Substitutions in an antibody Fv against ribosomal RNA large subunit methyltransferase H

The starting design is an antibody Fv that sits across the end of a helix and nearby loops of ribosomal RNA large subunit methyltransferase H from Bacillota. All structures and outcomes here are computed, and none has been checked by experiment.

Target: MKFKVFAVGDKIEKFYLEAIKEYEKRLSRYCDIKLIHIKKEEQLQSKLRSNSFVIAVSTTEQPISSEDLASKIDNWALTGSSDVSIVIGGNDFPHHDIVTLSQMEMDVGLKTTILFEQVYRAYRIINNHPYHK

Starting design: VH: EVQLQESGPSLVKPSQTLSLTCSVTGDSVSSGAWSWIRKFPGNKLEYMGYIRSNGRTHYHPSLKSRISITRDTSKNQYYLQLNSVTTEDTATYYCARSAVEYWGQGTSVTVSS VL: DIVLTQSPATLSVTPGDSVSLSCRASQSIHMYLHWYQQKSHESPRLLIKYANMLMSGIPSRFSGSGSGTDFTLSINSVETEDFGMYFCQQTNKTPFTFGGGTKLEIK

Predicted complex (target, then binder):
Amino acid sequence: MKFKVFAVGDKIEKFYLEAIKEYEKRLSRYCDIKLIHIKKEEQLQSKLRSNSFVIAVSTTEQPISSEDLASKIDNWALTGSSDVSIVIGGNDFPHHDIVTLSQMEMDVGLKTTILFEQVYRAYRIINNHPYHK
Amino acid sequence: EVQLQESGPSLVKPSQTLSLTCSVTGDSVSSGAWSWIRKFPGNKLEYMGYIRSNGRTHYHPSLKSRISITRDTSKNQYYLQLNSVTTEDTATYYCARSAVEYWGQGTSVTVSS
Amino acid sequence: DIVLTQSPATLSVTPGDSVSLSCRASQSIHMYLHWYQQKSHESPRLLIKYANMLMSGIPSRFSGSGSGTDFTLSINSVETEDFGMYFCQQTNKTPFTFGGGTKLEIK
Repeated sequence: MKFKVFAVGDKIEKFYLEAIKEYEKRLSRYCDIKLIHIKKEEQLQSKLRSNSFVIAVSTTEQPISSEDLASKIDNWALTGSSDVSIVIGGNDFPHHDIVTLSQMEMDVGLKTTILFEQVYRAYRIINNHPYHK
Repeated sequence: EVQLQESGPSLVKPSQTLSLTCSVTGDSVSSGAWSWIRKFPGNKLEYMGYIRSNGRTHYHPSLKSRISITRDTSKNQYYLQLNSVTTEDTATYYCARSAVEYWGQGTSVTVSS
Repeated sequence: DIVLTQSPATLSVTPGDSVSLSCRASQSIHMYLHWYQQKSHESPRLLIKYANMLMSGIPSRFSGSGSGTDFTLSINSVETEDFGMYFCQQTNKTPFTFGGGTKLEIK
């Protein structure tokens, strides 16, 4: 399973990048996950592969539970979605599903950090490893 | 290139166990997910279940009491066992990588006395 | 279980016609809908994944659209090799289910 996390925004503060790197390291036993920082949304289309499965992170839907996110990730693996693109901070791009982590507005760096932690939590749930309560 | 090939008996008697093998080349059964699907007479398709890289299985609820999917990573094969078959189990059986990709050729199985 | 209803059951056309095949889900499956072609004596061949993602090696005359509960497979200018069975499959929720199929046949 490969994840490309596109964070669209002007900057990501260094302390968020350090937190993201920690979760990226922990995730390496479960999947291949990469952060791709996009400063301008116009560049997003050229970075999305035409044959990739795209998930939009939004604030406008009902928030997903950690258990339901784990179920979605597990389901993507079953359907042969070896490349999943997750977009944070974009507004107008093609996507196949939407995930809402919170309805609150947040800095793109914080939202990306939460996503990485929740993907890690999802894999702990999927594999029945201690972490999630 | 990933290739899957089903093998096993073409005729099974009612109440017996149907046992099928899927031989895989071009990929490892120790990674990903590996499925069994069947097609009944009249073109009805049924997703039977899968085995994951961690050895966990998931089965269609109607089959859960009599289905078993296992694997042998040293032979790069995975298996279907379906216990207590009836004539309603007559179908073409397919193995597949994941739920959607790389289907085998299929093997026709008739359940008849 | 999520029921997929395909219509029509049979579609008779002349090569060169453009056609649309319908798949309707009993509840929202977002875009977790896949299309297969199965010709006589062959295994199913994946045409489209996630409602609209055309698989590599599939002719561009095939396209998919829809989300939620209503989905369409379109074939622009049907060719003689296109005749056969077409199935939809949902993978939004287990158990994964298939539609009953549409037979595309020569008029």

Numbering is sequential along each chain. Binder residues are marked VH or VL, and unmarked residues belong to the target.

VH Tyr50, VH Ala99 and VL Phe96 surround Leu78, while VH Arg52 forms a salt bridge with Asp74. The VL loops cover Asn75, Thr79 and a neighbouring patch of Phe53, Trp76, His96 and Asp97. Each step is made on the baseline, the best design so far.

Step 1 changes VH alanine 33 to isoleucine, VL tyrosine 32 to aspartate and VL threonine 91 to tyrosine. The alanine grazes Leu78, the tyrosine lies against Phe53 and hydrogen-bonds to Trp76 and Asp97, and the threonine meets Asn75 and Thr79. With these in place, predicted engagement is far worse than the baseline's. No reliable pose emerges. Replacing an aromatic ring with a carboxylate beside Asp97 is a plausible cause, though the substitutions cannot be separated.

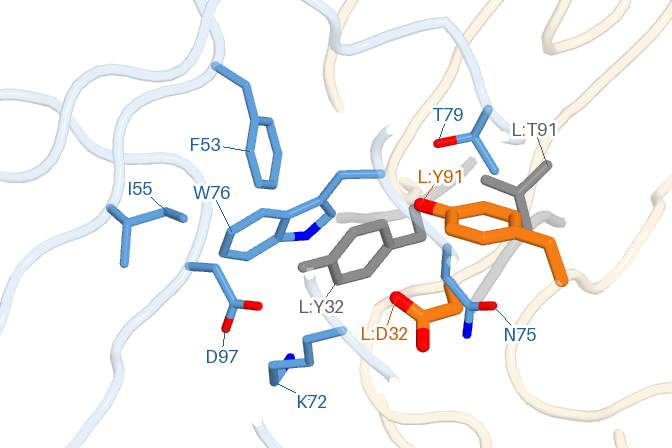
VL tyrosine 32 to aspartate and VL threonine 91 to tyrosine near Phe53, Asn75, Trp76, Thr79 and Asp97, with old side chains gray, new ones orange and target residues blue. Only one of the repeated predictions is pictured each time, with dashes for its possible hydrogen bonds; some don't hold up in repeat predictions, and the text doesn't count them.

Step 2 changes VH serine 98 to arginine, VH valine 100 to leucine and VL threonine 91 to aspartate. The serine skirts Leu78 to Gly80, and the other two rest on Thr79. The complex is expected to form far less readily. The arginine reaches Asn75 and Leu78, but packing on Thr79 fades and VH Ala99 loses its backbone bond to Leu78, suggesting that the trio unseats the helix end.

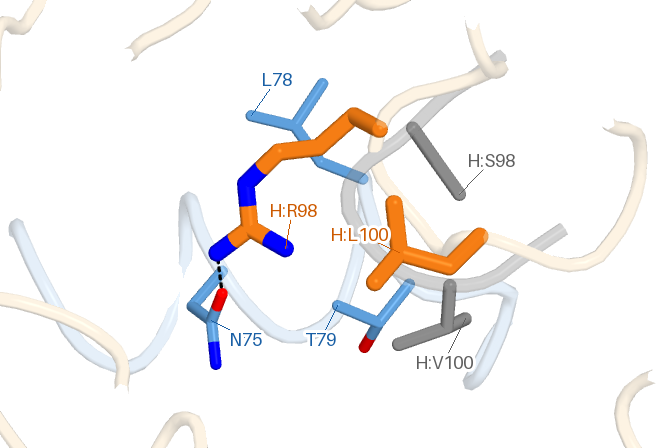
VH serine 98 to arginine and VH valine 100 to leucine near Asn75, Leu78 and Thr79, with the old binder laid onto the new pose.

Step 3 changes VH valine 100 to leucine, VL lysine 49 to glycine and VL tyrosine 50 to glutamate. The valine touches Thr79, the framework lysine brushes Thr79 and Gly80, and the tyrosine spans Phe53, Thr79, Ser81 and His96. The variant is predicted to bind far less strongly. Its pose is too uncertain to read, perhaps because so much around Thr79 changes at once.

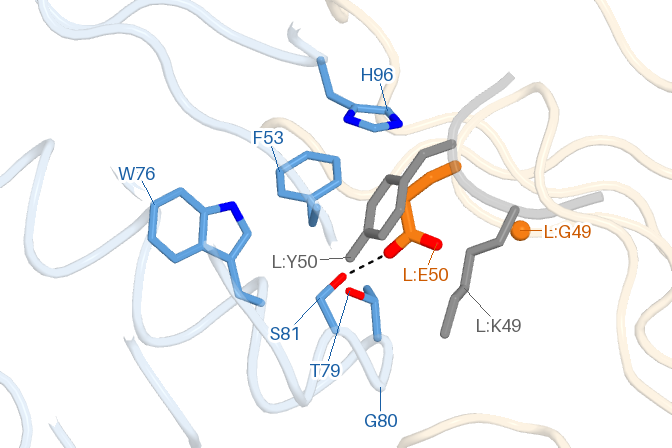
VL tyrosine 50 to glutamate and VL lysine 49 to glycine near Phe53, Thr79, Gly80, Ser81 and His96.

Step 4 changes VH tyrosine 50 to leucine, at a CDR-H2 position that leans on Leu78. The short version of the prediction is likely no change in binding, so the baseline stays. Leucine keeps that contact, suggesting that an aliphatic surface serves as well as a ring.

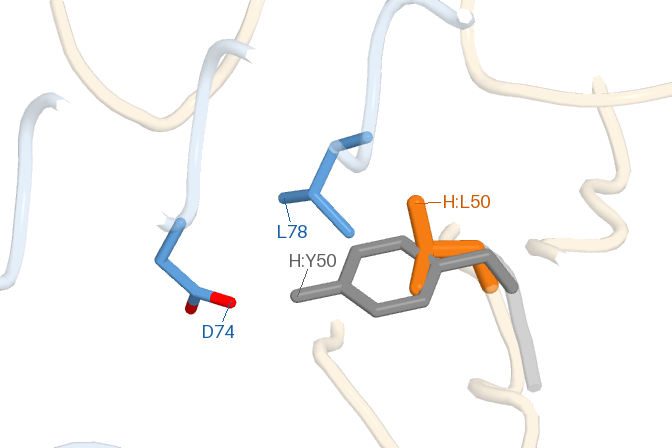
VH tyrosine 50 to leucine near Asp74 and Leu78.

Step 5 changes VH tyrosine 50 to aspartate, VL asparagine 52 to tyrosine and VL threonine 91 to valine. The old side chains meet Leu78, His96 and Thr79, respectively. The computed result for binding is a loss relative to the baseline. Aspartate and valine keep their neighbours, but hydrogen bonds to His96 and Ser81 disappear as others form elsewhere. Those losses, or a charge against nonpolar Leu78, may be responsible.

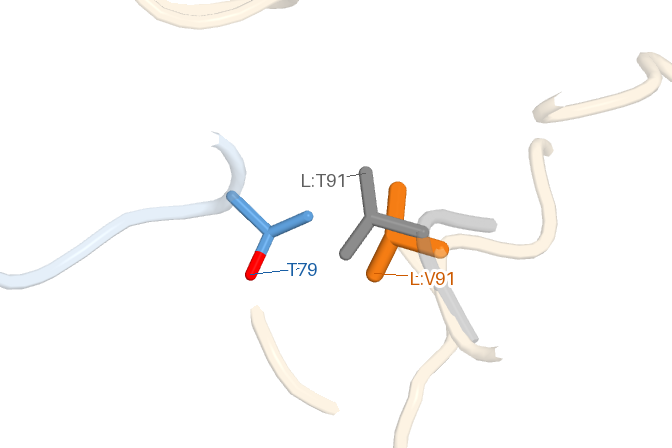
VL threonine 91 to valine beside Thr79.

Step 6 changes VH tyrosine 50 to phenylalanine, removing the hydroxyl from the ring against Leu78. The substitution is predicted to be affinity-neutral and is not kept. The packing persists, so the hydroxyl appears dispensable.

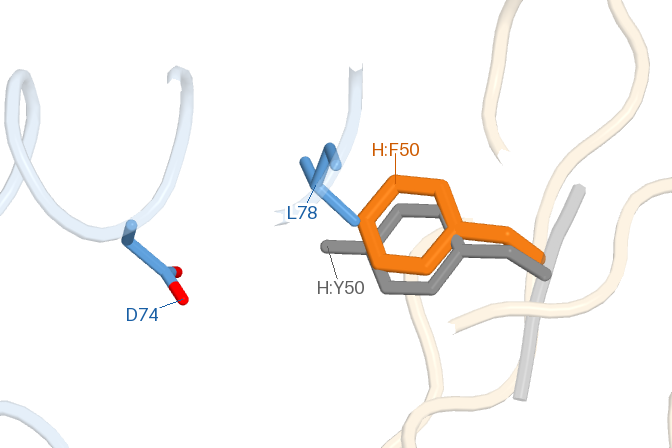
VH tyrosine 50 to phenylalanine near Asp74 and Leu78.

Step 7 changes VH asparagine 54 to aspartate, VL tyrosine 50 to arginine and VL asparagine 52 to lysine. The first hardly reaches Asn127, while the VL pair both contact His96. With these in place, modelled engagement is far worse than the baseline's. Arginine retains Phe53 and Ser81, but lysine finds no stable partner and VL Met53 leaves Asn51, Ser52 and His96. The added positive charges may pull CDR-L2 off this patch.

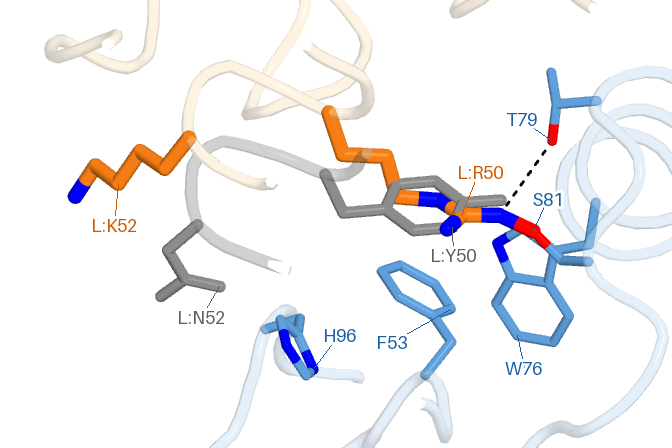
VL tyrosine 50 to arginine and VL asparagine 52 to lysine near Phe53, Thr79, Ser81 and His96.

Step 8 changes VH glutamate 101 to proline, at a CDR-H3 position that only grazes Gly80. The complex is expected to form less readily. Proline makes no lasting contact, VH Val100 leaves Thr79 and VL Tyr50 loses its bond to Ser81. Proline's restricted backbone may reshape the loop.

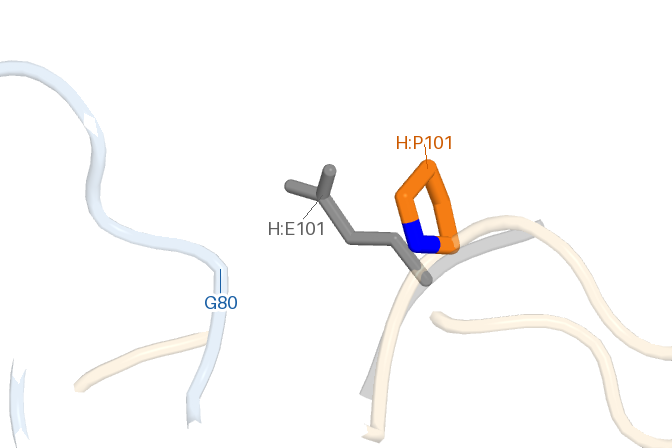
VH glutamate 101 to proline near Gly80.

Step 9 changes VH alanine 99 to histidine, where the main chain bonds to that of Leu78. The variant is predicted to bind less strongly. Histidine bonds to the Ala77 backbone instead, and the VL Tyr50 bond to Ser81 goes. The larger side chain probably prevents the close main-chain approach.

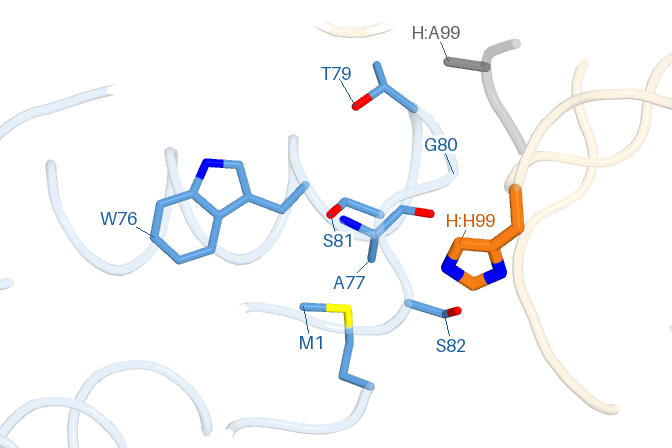
VH alanine 99 to histidine near Trp76, Ala77, Thr79, Gly80 and Ser81, with the old binder laid onto the new pose.

Step 10 changes VL tyrosine 50 to serine, removing a ring that covers Phe53 and His96 and bonds to Thr79 and Ser81. In short, predicted binding is about the same, and the baseline stays. Serine keeps only Phe53, while VL Lys49 gains a bond to the Gly80 backbone. That may compensate, but the contacts do not fully explain the tolerance.

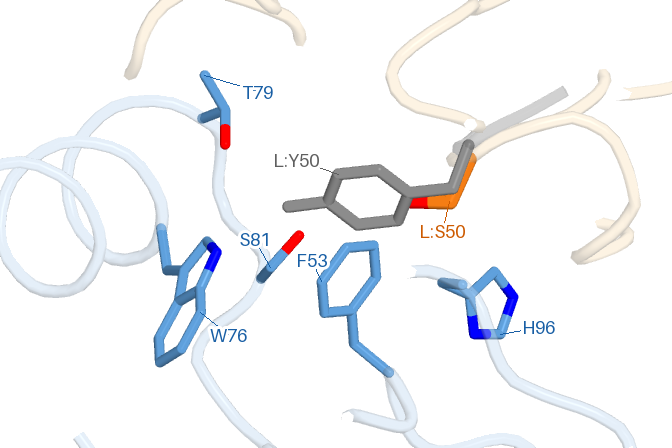
VL tyrosine 50 to serine near Phe53, Thr79, Ser81 and His96.

Step 11 changes VL leucine 54 to valine, at a position just within reach of Asn51. Computed binding shows parity with the baseline, which stays. Valine is equally peripheral, which probably explains the indifference.

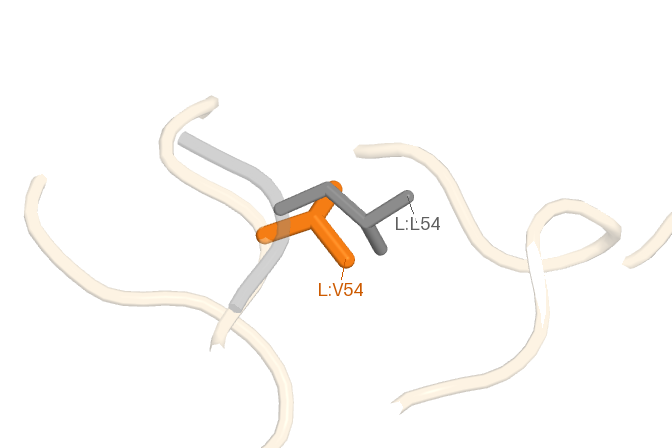
VL leucine 54 to valine, with no target residue close enough to be drawn.

Step 12 changes VL methionine 53 to isoleucine, where CDR-L2 rests on Asn51, Ser52 and His96. The substitution is predicted to enhance affinity and enters the baseline. Isoleucine trades Ser52 for Phe53. Methionine also reaches Phe53 in some earlier variants without benefit, so the gain may owe more to a stiffer, branched side chain.

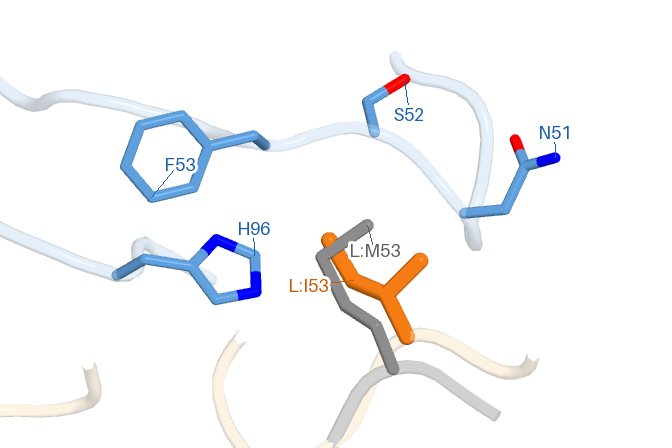
VL methionine 53 to isoleucine among Asn51, Ser52, Phe53 and His96.

Step 13 changes VL threonine 91 to valine, in CDR-L3, where the side chain meets Thr79 and the backbone bonds to Asn75. With valine in place, predicted engagement is better than the baseline's, and it is carried forward. Both contacts survive, and VL His34 and VL Tyr50 gain bonds to the Thr79 backbone. Swapping a hydroxyl for a methyl may seat Thr79 better, which suggests that the other substitutions caused the loss in step 5.

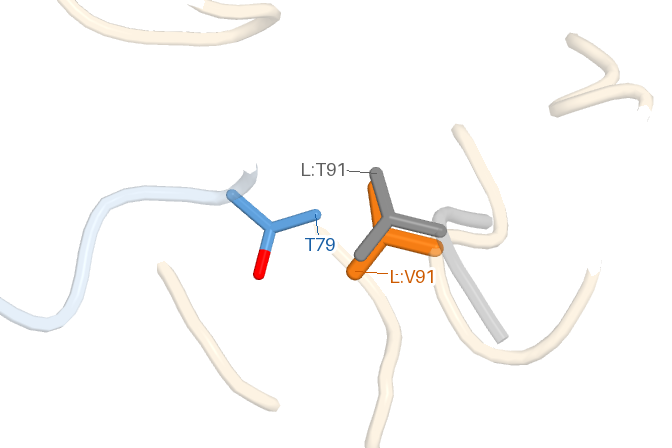
VL threonine 91 to valine against Thr79.

Step 14 changes VH valine 100 to glycine, removing a side chain that now touches Thr79 and Gly80. The complex is expected to form about as readily, and valine stays. Glycine has no stable contact and VL Tyr50 loses bonds to Ser81 and the Thr79 backbone, so the contacts do not account for the result.

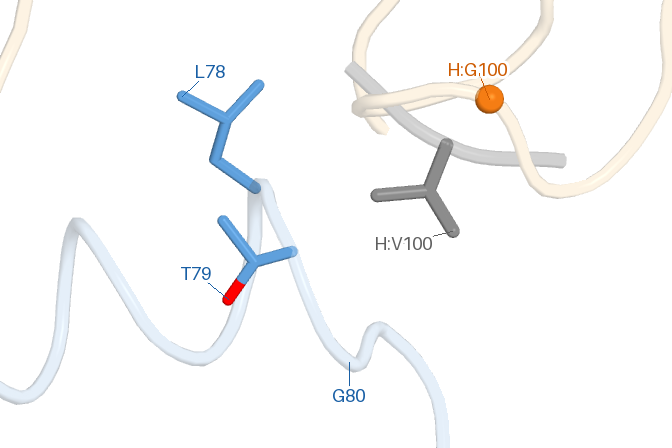
VH valine 100 to glycine near Leu78, Thr79 and Gly80.

Step 15 changes VH serine 98 to tyrosine, where the serine now bonds to the Leu78 backbone. The variant is predicted to bind less strongly. Tyrosine merely brushes Ala77 and Leu78, and VL Tyr50 loses a bond to Ser81. As with arginine earlier, bulk here may crowd CDR-H3.

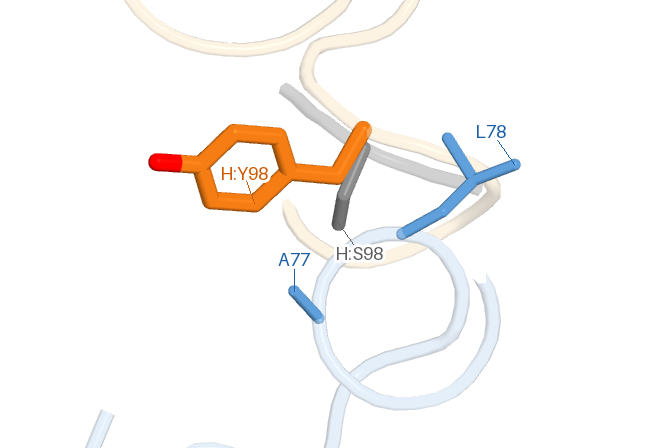
VH serine 98 to tyrosine near Ala77 and Leu78.

Step 16 changes VL tyrosine 50 to histidine, replacing a ring that lies on Phe53 and bonds to Thr79 and Ser81. The short version of the prediction is likely worse binding. Histidine keeps Phe53 and Ser81 but misses Thr79. Serine also missed it without penalty, on an earlier baseline, so that loss is an incomplete explanation.

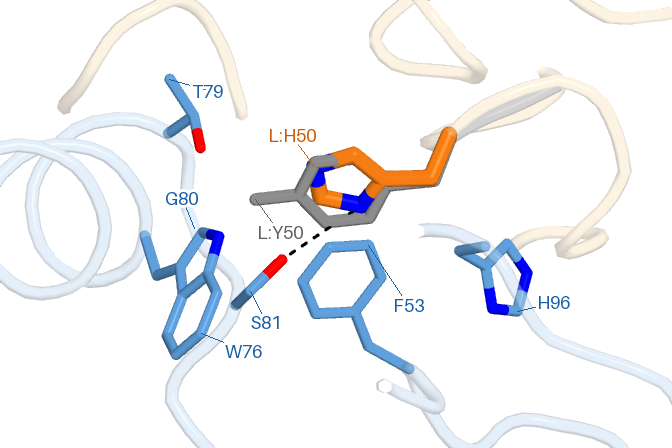
VL tyrosine 50 to histidine near Phe53, Thr79, Gly80 and Ser81.

Step 17 changes VH alanine 33 to phenylalanine, VL histidine 30 to glycine and VL threonine 94 to leucine. The alanine grazes Leu78, the histidine skirts His96 and Asp97, and the threonine has no regular partner. The computed result for binding is a gain over the baseline, and all are kept. Phenylalanine covers Ala77 and Leu78, leucine just reaches Leu78, glycine makes no lasting contact, and VH Ala99 now packs against Leu78. Fuller burial of Leu78 is a plausible reason, though no substitution is isolated.

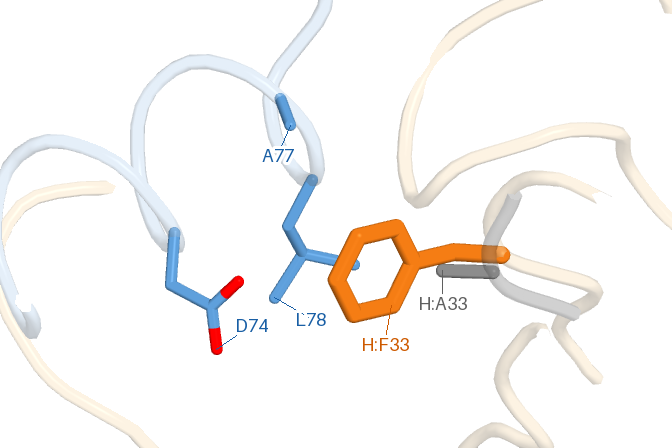
VH alanine 33 to phenylalanine near Asp74, Ala77 and Leu78.

This last design is the best overall, with a confidently modelled interface and far better predicted binding than the start. It carries VH Phe33 with VL Gly30, VL Ile53, VL Val91 and VL Leu94.

Final design: VH: EVQLQESGPSLVKPSQTLSLTCSVTGDSVSSGFWSWIRKFPGNKLEYMGYIRSNGRTHYHPSLKSRISITRDTSKNQYYLQLNSVTTEDTATYYCARSAVEYWGQGTSVTVSS VL: DIVLTQSPATLSVTPGDSVSLSCRASQSIGMYLHWYQQKSHESPRLLIKYANILMSGIPSRFSGSGSGTDFTLSINSVETEDFGMYFCQQVNKLPFTFGGGTKLEIK

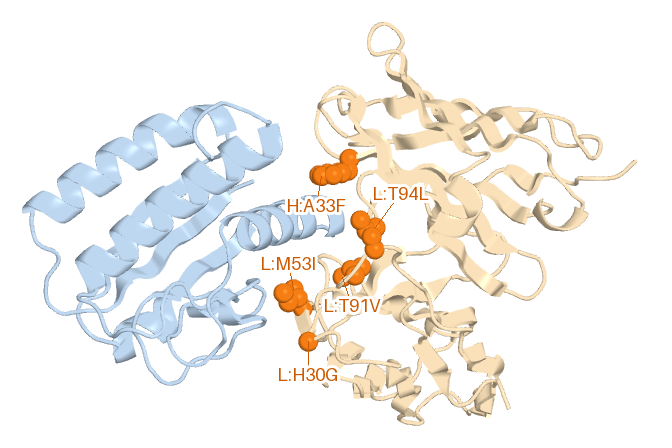
The final complex, with the target pale blue, the binder pale orange and side chains that differ from the start as orange spheres.

The predictions favor a nonpolar enclosure for Leu78 and Thr79, formed by VH Phe33, a ring or leucine at VH 50, VL Val91 and VL Phe96. They favor small residues at VH 98 and VH 99, which leave room for backbone bonding to Leu78, and isoleucine at VL 53 against Phe53 and His96. The best design also retains VL Tyr32 at Trp76 and Asp97, VL Tyr50 at Thr79 and Ser81, VL Asn52 at His96 and VH Arg52 at Asp74, although serine is tolerated at VL 50 and the other three are never tested alone.

The predictions argue against bulk at VH 98 or VH 99, proline at VH 101 and histidine at VL 50. New charges at the interface also look best avoided, though that evidence comes only from combined substitutions.